# A nanobody against a HicA-like toxin

The starting design was a 118-residue nanobody (VHH) directed at a HicA-like toxin, or possibly one domain of it. All structures described here were computed, and the changes in binding came from a model's judgement of those interfaces rather than from measurement. Residues are numbered sequentially along each chain, not by an antibody scheme.

Target sequence: MPKRTEVIKKIEKAAKAHHMSFTIKRRGSNHDIYTLDGLMVPVGRHVEFTQRYAETVYKECETKLGKGWWR

Starting nanobody: EVQLVESGGGLVQPGGSLRLSCAASGYTGSFLYMGWYRQAPGKGREFVAAIFEDGVLLYADSVKGRFTISRDNSKNTVYLQMNSLRAEDTAVYYCAANPLGPEPYTYWGQGTQVTVSS

Co-folded model of the target and the binder:
Amino acid sequence: MPKRTEVIKKIEKAAKAHHMSFTIKRRGSNHDIYTLDGLMVPVGRHVEFTQRYAETVYKECETKLGKGWWR
Amino acid sequence: EVQLVESGGGLVQPGGSLRLSCAASGYTGSFLYMGWYRQAPGKGREFVAAIFEDGVLLYADSVKGRFTISRDNSKNTVYLQMNSLRAEDTAVYYCAANPLGPEPYTYWGQGTQVTVSS
């Protein structure tokens, strides 16, 4: 099962490959909000990072990183 | 299912104003944020403005001072007041809503056209 940090790192690596920024915009109690070149990407703080949850986060990024980028 | 319905788009001259509305239905919880994105011909979808459940507002630099996001008391309807409109604001404007909770899903509306032309 992927860890939260592994999910974030995977998006960071893909963003760098596409010459996009992936940076924290806002820290909250239940979510951190990252921006991916202007796209807000909510990432849970108090959730188990199952494979299903990780895939949901990756799919949120598809408008910037491409359909299926995370496979 | 959740539905987001935008309204208020149209044709306006440079320097004019429009007010967009977006009403969410079919969702029983709260939203982490509601907001607006836009997409001009030949460009990607870009962030415009968002209002968070705790009242925090975010704006793209290109619209600060000209656009104002707000919401109604139910927190299921969001508005975008667009003032001092310019040709570069011409785009399809999309409402976005992200549920409060662990899941990162963003719901999108179908879009409303805003055209700024003389």
């Amino acid at each position: 099962m992927p860890k939260r940090t592994e999910v974030i790192k995977k998006i960071e690596k893909a963003a760098k490959a596409h010459h996009m920024s992936f940076t924290i915009k806002r820290r909250g109690s239940n979510h951190d909000i990252y921006t991916l070149d202007g796209l807000m990407v909510p990432v849970g703080r108090h959730v188990e990072f199952t494979q299903r949850y990780a895939e949901t986060v990756y799919k949120e990024c598809e408008t910037k990183l491409g359909k299926g980028w995370w496979r | 299912e959740v539905q987001l319905v935008e309204s208020g788009g149209g044709l306006v001259q440079p320097g004019g104003s429009l007010r967009l509305s977006c009403a969410a239905s079919g969702y029983t919880g709260s939203f982490l944020y509601m907001g607006w994105y836009r997409q001009a011909p030949g460009k990607g979808r870009e962030f415009v403005a968002a209002i968070f459940e705790d009242g925090v507002l975010l704006y793209a630099d290109s619209v600060k001072g000209r656009f104002t996001i707000s919401r109604d008391n139910s927190k299921n309807t969001v508005y975008l007041q667009m003032n001092s409109l310019r040709a570069e604001d011409t785009a399809v404007y999309y409402c976005a809503a992200n549920p409060l909770g662990p899941e990162p899903y963003t719901y999108w509306g179908q879009g409303t056209q805003v055209t700024v032309s003389s």

The nanobody lay across the target's strands and a neighbouring helix. Its Tyr33, Phe47 and Phe52 gathered around target Met40, while its Tyr37 rested on target Leu39 and hydrogen-bonded to the Met40 backbone. Leu32 in CDR1 met target His31 and Pro42, and Asp54 in CDR2 formed a salt bridge with target Arg26. CDR3 followed the helix, placing Pro104 against target Tyr53, Thr56 and Val57 and hydrogen-bonding Thr106 to target Glu60.

Each step introduced mutations into the template, the best design up to that point.

## 1. G29D/Y105R

Binder Gly29, in CDR1, had no persistent contact with the target, and Tyr105, in CDR3, lay against target Thr56. Predicted binding by the G29D/Y105R variant resembled that of the template, which was retained.

Asp29 also stayed clear of the target, and Arg105 only grazed target Glu60. The aromatic contact with Thr56 may have been dispensable, although the two mutations could have offset each other.

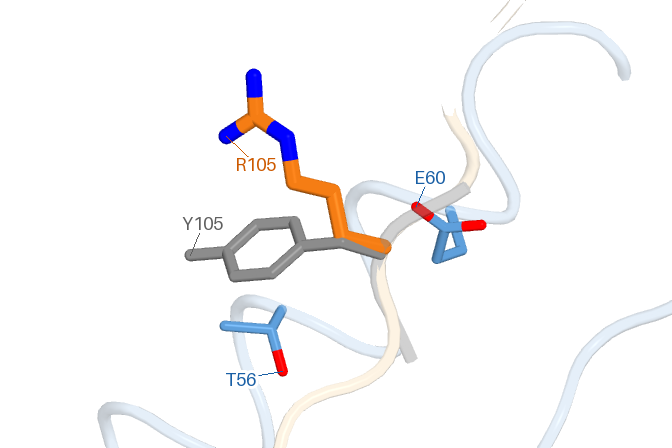
Y105R beside target Thr56 and Glu60, with the old side chain in gray, the new one in orange and target residues in blue. These views use one predicted model apiece and draw its polar contacts as dashes; some don't hold up in repeat predictions, and the text doesn't count them.

## 2. Y33R/P104S

Binder Tyr33, in CDR1, covered target Met40, and Pro104, in CDR3, sat against target Tyr53, Thr56 and Val57. With Y33R/P104S, the nanobody was expected to bind worse, and the mutations were dropped.

The model could not place this variant reliably, so its contacts were unknown. Both mutations exchanged a packing ring for a more polar side chain, plausibly weakening two separate patches, but their effects could not be told apart.

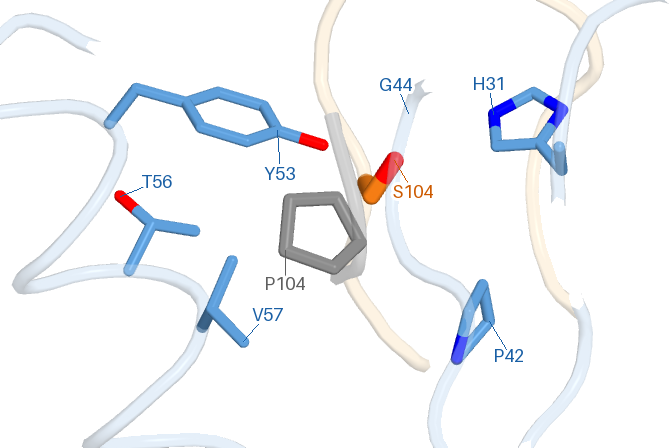
P104S laid onto the earlier design's pose, among target His31, Pro42, Gly44, Tyr53, Thr56 and Val57.

## 3. D54P/L58I/G101F

In CDR2, Asp54 paired with target Arg26 and Leu58 leaned on target Lys25. The backbone of Gly101, in CDR3, hydrogen-bonded to target His31. The D54P/L58I/G101F change decreased the predicted affinity and was not kept.

No dependable binding geometry emerged. Proline cannot form a salt bridge and restricts the backbone, isoleucine branches closer to the main chain than leucine, and phenylalanine needs far more room than glycine. Any of these could have contributed.

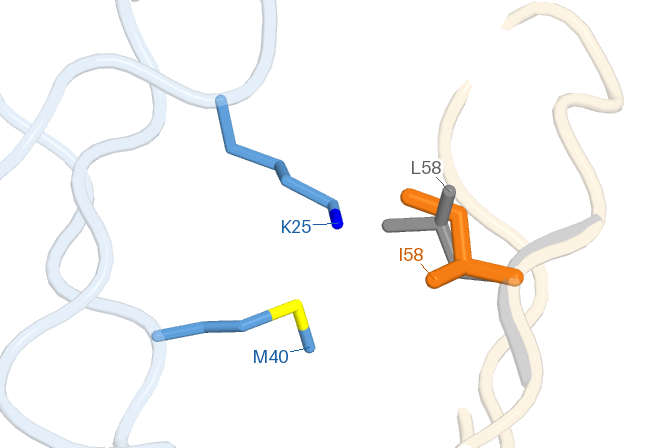
L58I laid onto the earlier design's pose, near target Lys25 and Met40.

## 4. D54E/V56D/G101N

Binder Asp54 held the salt bridge to target Arg26, which nearby Val56 only brushed, and Gly101 made the backbone bond to target His31. Relative to the template, D54E/V56D/G101N probably bound better, according to the model, and it became the new template.

Glu54 kept the bridge and reached target Ser29, resting against it and hydrogen-bonding to both its side chain and backbone. Binder Asp56 and the unchanged Glu53 also paired with Arg26. Asn101 made no lasting contact, and Pro104 left target Val57. The acidic cluster around the arginine offered a likely explanation, though no single mutation could be credited.

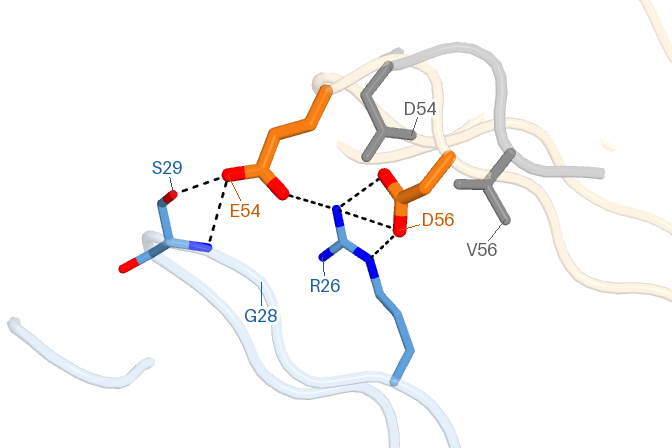
D54E and V56D with target Arg26, Gly28 and Ser29.

## 5. E54D/N98H/N101I

Binder Glu54 engaged target Arg26 and Ser29. In CDR3, Asn98 lightly touched target Pro42 and Glu60, while Asn101 had no regular partner. Computed binding by E54D/N98H/N101I trailed that of the template, which stayed in place.

His98 settled on Pro42 and hydrogen-bonded to Glu60, Tyr105 met target Lys59, and Ile101 found no partner. Asp54, a methylene shorter than glutamate, kept Arg26 but lost Ser29. Binder Glu53 lost its salt bridge, and Ala50 and Phe52 came off target Met40. These losses along CDR2 may have outweighed the gains in CDR3.

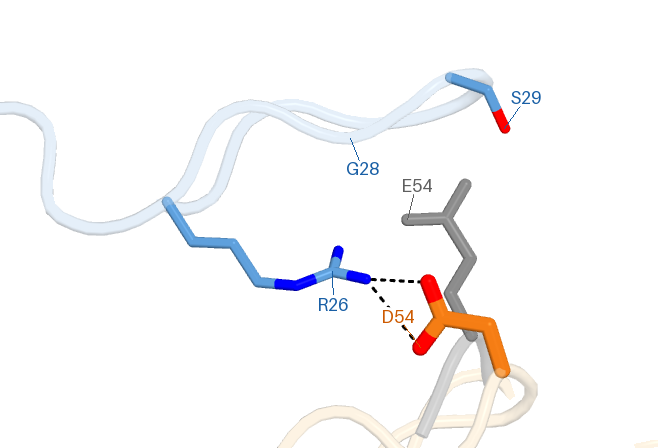
E54D with target Arg26, Gly28 and Ser29.

## 6. A50R/P104L

In the template, Ala50 of CDR2 fitted against target Met40, and Pro104 against target Tyr53 and Thr56. Once A50R/P104L was made, the nanobody was predicted to bind far worse, and the variant was set aside.

Its position on the target was uncertain. A long, charged arginine probably suited the nonpolar space beside Met40 poorly, and leucine would have removed the constraint that proline placed on CDR3. Neither mutation was tested alone.

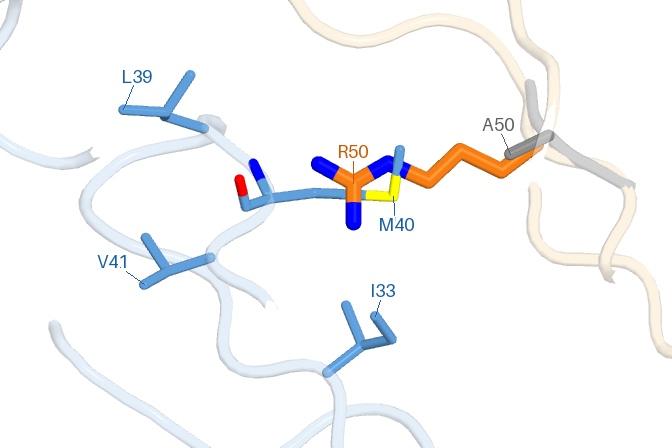
A50R laid onto the earlier design's pose, near target Ile33, Leu39, Met40 and Val41.

## 7. D56V/N98H

Binder Asp56 was paired with target Arg26, and Asn98 skimmed target Pro42 and Glu60. The D56V/N98H change lowered the modelled affinity and was not carried forward.

Val56 lay against Arg26 without balancing its charge, and His98 rested on Pro42. Binder Glu53 also lost its bridge to Arg26, Glu54 its bond to the target Ser29 backbone, and Ala50 its contact with target Met40. The thinner polar network may have cost this template more than the histidine returned.

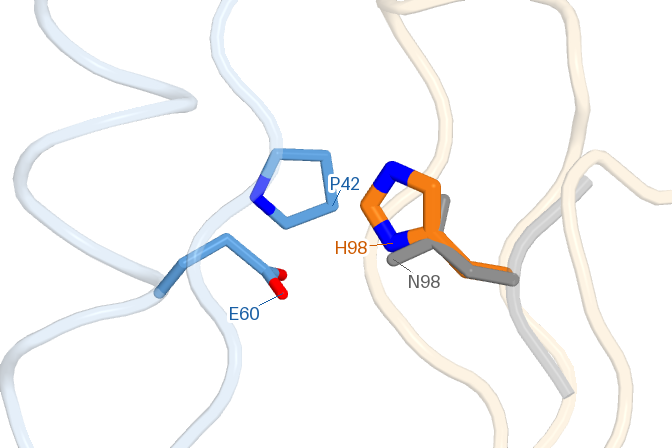
N98H beside target Pro42 and Glu60.

## 8. E54D/D56V

Binder Glu54 and Asp56 both formed salt bridges with target Arg26, and Glu54 also held target Ser29. Compared with the template, E54D/D56V probably bound less well in the model, so the template stood.

Asp54 kept only its salt bridge, Val56 made nonpolar contact with Arg26, and binder Glu53 disengaged. Since this restored the starting CDR2 while keeping Asn101, it suggested that the CDR2 pair had contributed to the gain in step 4.

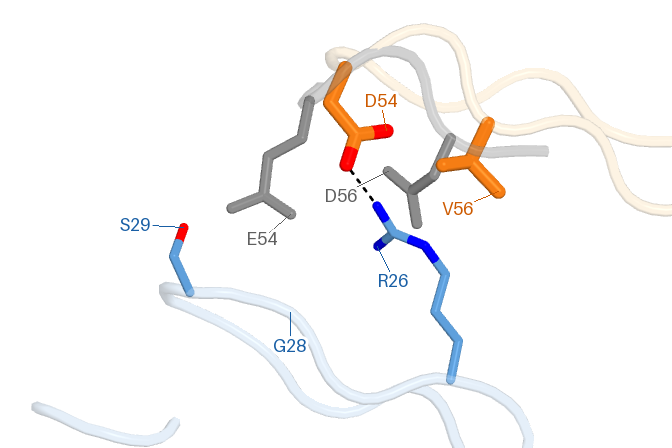
E54D and D56V with target Arg26, Gly28 and Ser29.

## 9. E54D/D56V/N98H

This step replaced the same acidic partners of target Arg26, along with Asn98 at the fringe of target Pro42 and Glu60. Predicted binding by E54D/D56V/N98H fell short of the template's, and the variant was discarded.

Asp54 and Val56 behaved as in step 8, and His98 lay on Pro42. Binder Glu53 again lost Arg26, and Ala50 lost target Met40. The histidine apparently could not compensate for the reverted CDR2.

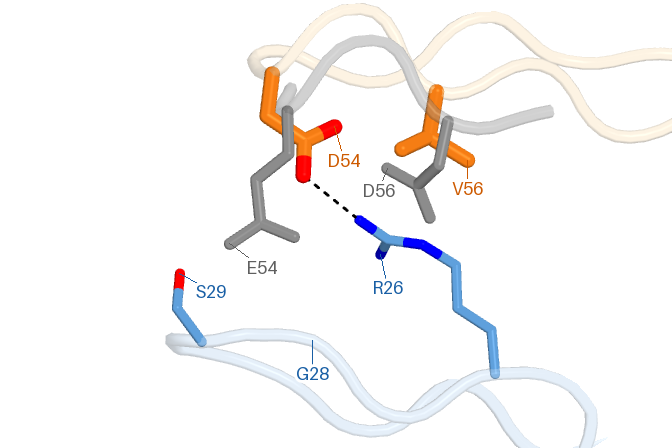
E54D and D56V near target Arg26, Gly28 and Ser29.

## 10. D56V

Binder Asp56, salt-bridged to target Arg26, was now mutated alone. With D56V, the nanobody was expected to bind worse, and the aspartate was kept.

The variant had no trustworthy pose. The single mutation nevertheless showed that this template favored aspartate over valine, perhaps because the charge helped to hold CDR2 against the arginine.

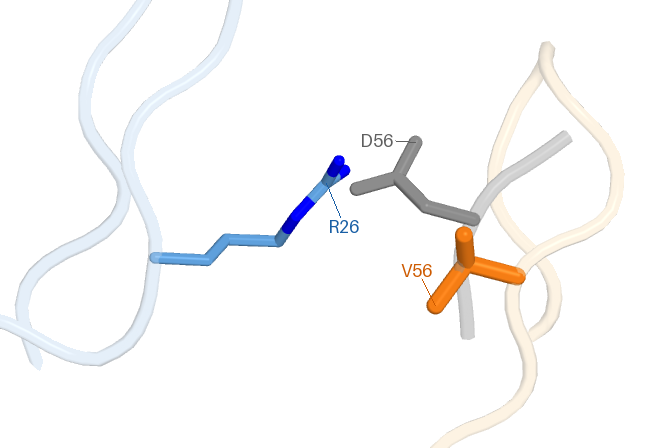
D56V beside target Arg26.

## 11. N98H/P99L

In CDR3, Asn98 made only glancing contact with target Pro42 and Glu60, and Pro99 made none that lasted. The N98H/P99L change increased the predicted affinity, and both mutations entered the template.

His98 packed against Pro42 and Glu60. Leu99 stayed off the target, but binder Leu100 now met target His31 and framework Trp108 met target Leu39. Meanwhile, binder Glu53 lost target Arg26, and Glu54 its bond to the target Ser29 backbone. Removing the proline may have let CDR3 settle more closely. Histidine had also appeared in losing variants, so the gain could be assigned only to the pair.

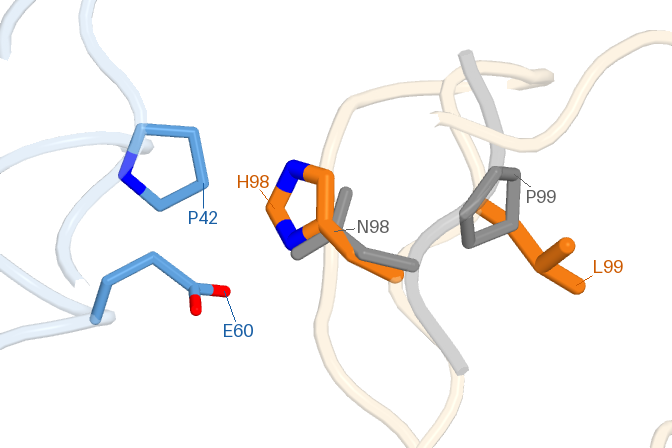
N98H and P99L with target Pro42 and Glu60.

## 12. Y105K

Binder Tyr105 by now only grazed target Glu60. Relative to the template, Y105K probably bound better in the model, and it was adopted.

Lys105 touched Glu60 just as lightly, so the contacts did not explain the improvement. A positive charge near the glutamate might have helped at a distance, although arginine had brought no evident gain in step 1, where it accompanied G29D in an earlier template.

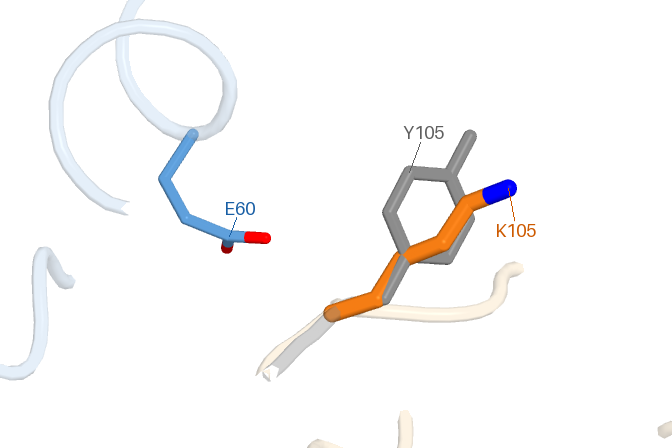
Y105K beside target Glu60.

## 13. E54D/D56V/H98N

Binder Glu54 and Asp56 paired with target Arg26, Glu54 hydrogen-bonded to target Ser29, and His98 lay against target Pro42 and Glu60. Computed binding by E54D/D56V/H98N trailed far behind that of the template, which was unchanged.

Asp54 retained Arg26 but not Ser29, Val56 merely rested on Arg26, and Asn98 hardly reached its neighbours. Binder Pro104 regained target Val57, but that was apparently little recompense for loosening CDR2 and CDR3 together.

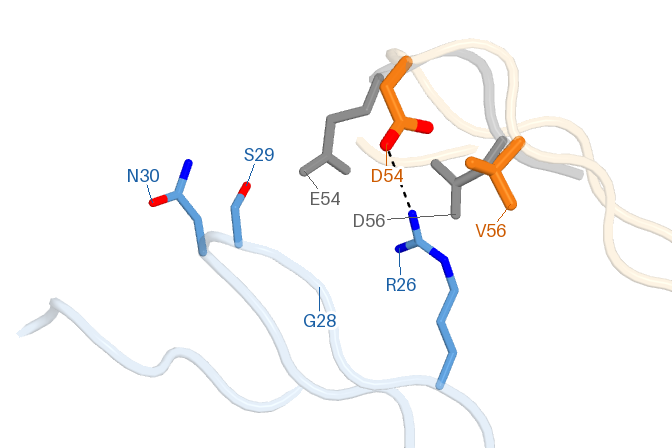
E54D and D56V with target Arg26, Gly28, Ser29 and Asn30.

## 14. Y33S

Binder Tyr33 presented its ring to target Met40. When Y33S was made, the nanobody was predicted to bind far worse, so tyrosine remained.

The model found no convincing placement for the variant. Methionine packs well against aromatic rings, and the small, polar serine probably left a gap. Together with step 2, where arginine was tried, this isolated mutation pointed to a need for the ring.

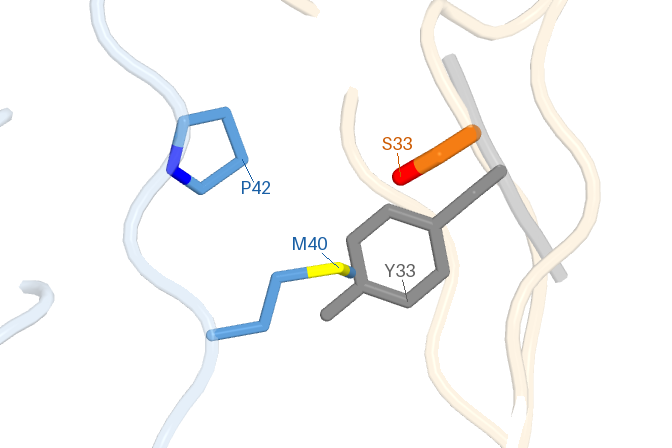
Y33S near target Met40 and Pro42.

## 15. D56V/H98N

Binder Asp56 bridged to target Arg26, while His98 covered target Pro42 and Glu60. The D56V/H98N change sharply decreased the predicted affinity and was rejected.

Val56 lay on Arg26, and Asn98 kept only faint contact with Pro42 and Glu60. Binder Glu54 lost its hydrogen bond to target Ser29, and Pro104 came away from target Thr56. As in step 13, giving up the salt bridge and the histidine together appeared costly, this time even with Glu54 present.

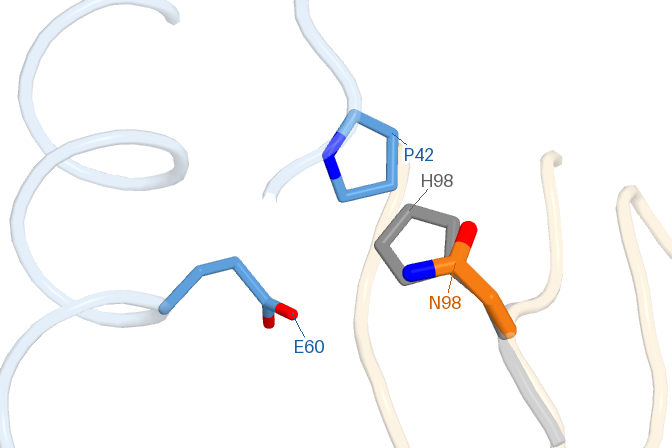
H98N beside target Pro42 and Glu60.

## 16. F31Y/D56V

Binder Phe31, in CDR1, had no sustained contact with the target, and Asp56 paired with target Arg26. Relative to the template, F31Y/D56V probably bound better, by the model's estimate, and it became the template.

Tyr31 remained off the target, Val56 packed on Arg26, and Glu54 lost its bond to target Ser29. These contacts did not account for the gain. Tyr31 may have acted indirectly, or the remodelled CDR3 may have made the Asp56 bridge less important than in step 10. The contrast with step 15 hinted that His98 mattered, but F31Y confounded the comparison.

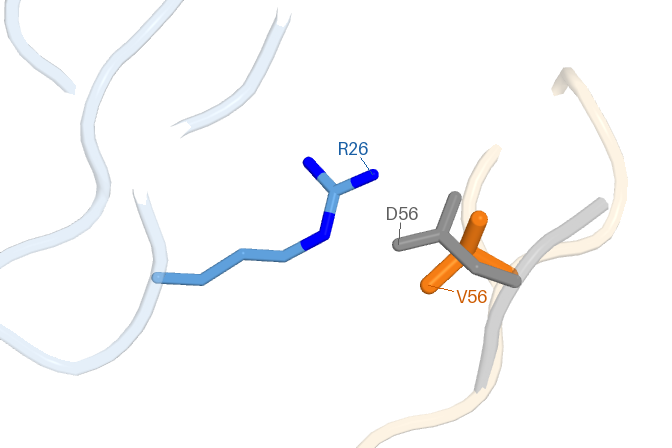
D56V next to target Arg26.

## The final design

The design from step 16 was the best overall, with a confidently modelled interface and far better predicted binding than the start. It carried F31Y, D54E, N98H, P99L, G101N and Y105K, while position 56 had returned to valine.

Final nanobody: EVQLVESGGGLVQPGGSLRLSCAASGYTGSYLYMGWYRQAPGKGREFVAAIFEEGVLLYADSVKGRFTISRDNSKNTVYLQMNSLRAEDTAVYYCAAHLLNPEPKTYWGQGTQVTVSS

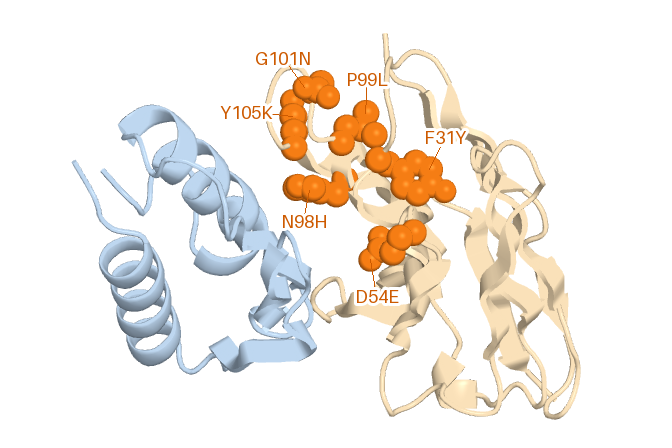
The final complex, with the target in pale blue, the binder in pale orange and side chains that differ from the start as orange spheres.

## What the target wanted

The predictions favored aromatic and nonpolar cover for target Met40 and Leu39, supplied by binder Tyr33, Tyr37, Phe47 and Trp108. Binder Leu32 and Leu100 met target His31, and Phe52 met target Ile33.

Target Arg26 was best served by an acid at binder position 54, with glutamate in every improved design. The preference at position 56 depended on context: aspartate beat valine in one template, yet valine sat against the arginine in the final design.

In CDR3, the predictions favored His98 against target Pro42 and Glu60, accompanied by Leu99, and lysine over tyrosine at position 105. Along the target helix, binder Pro104 packed on Tyr53 and Thr56, Thr106 hydrogen-bonded to Glu60, and Glu103 formed a salt bridge with Arg52.

The clearest thing to avoid was a small polar residue in place of binder Tyr33. Arginine at position 33 or 50, proline at 54, replacement of Pro104 and reversion of His98 were also disfavored, although each was tested only alongside other mutations.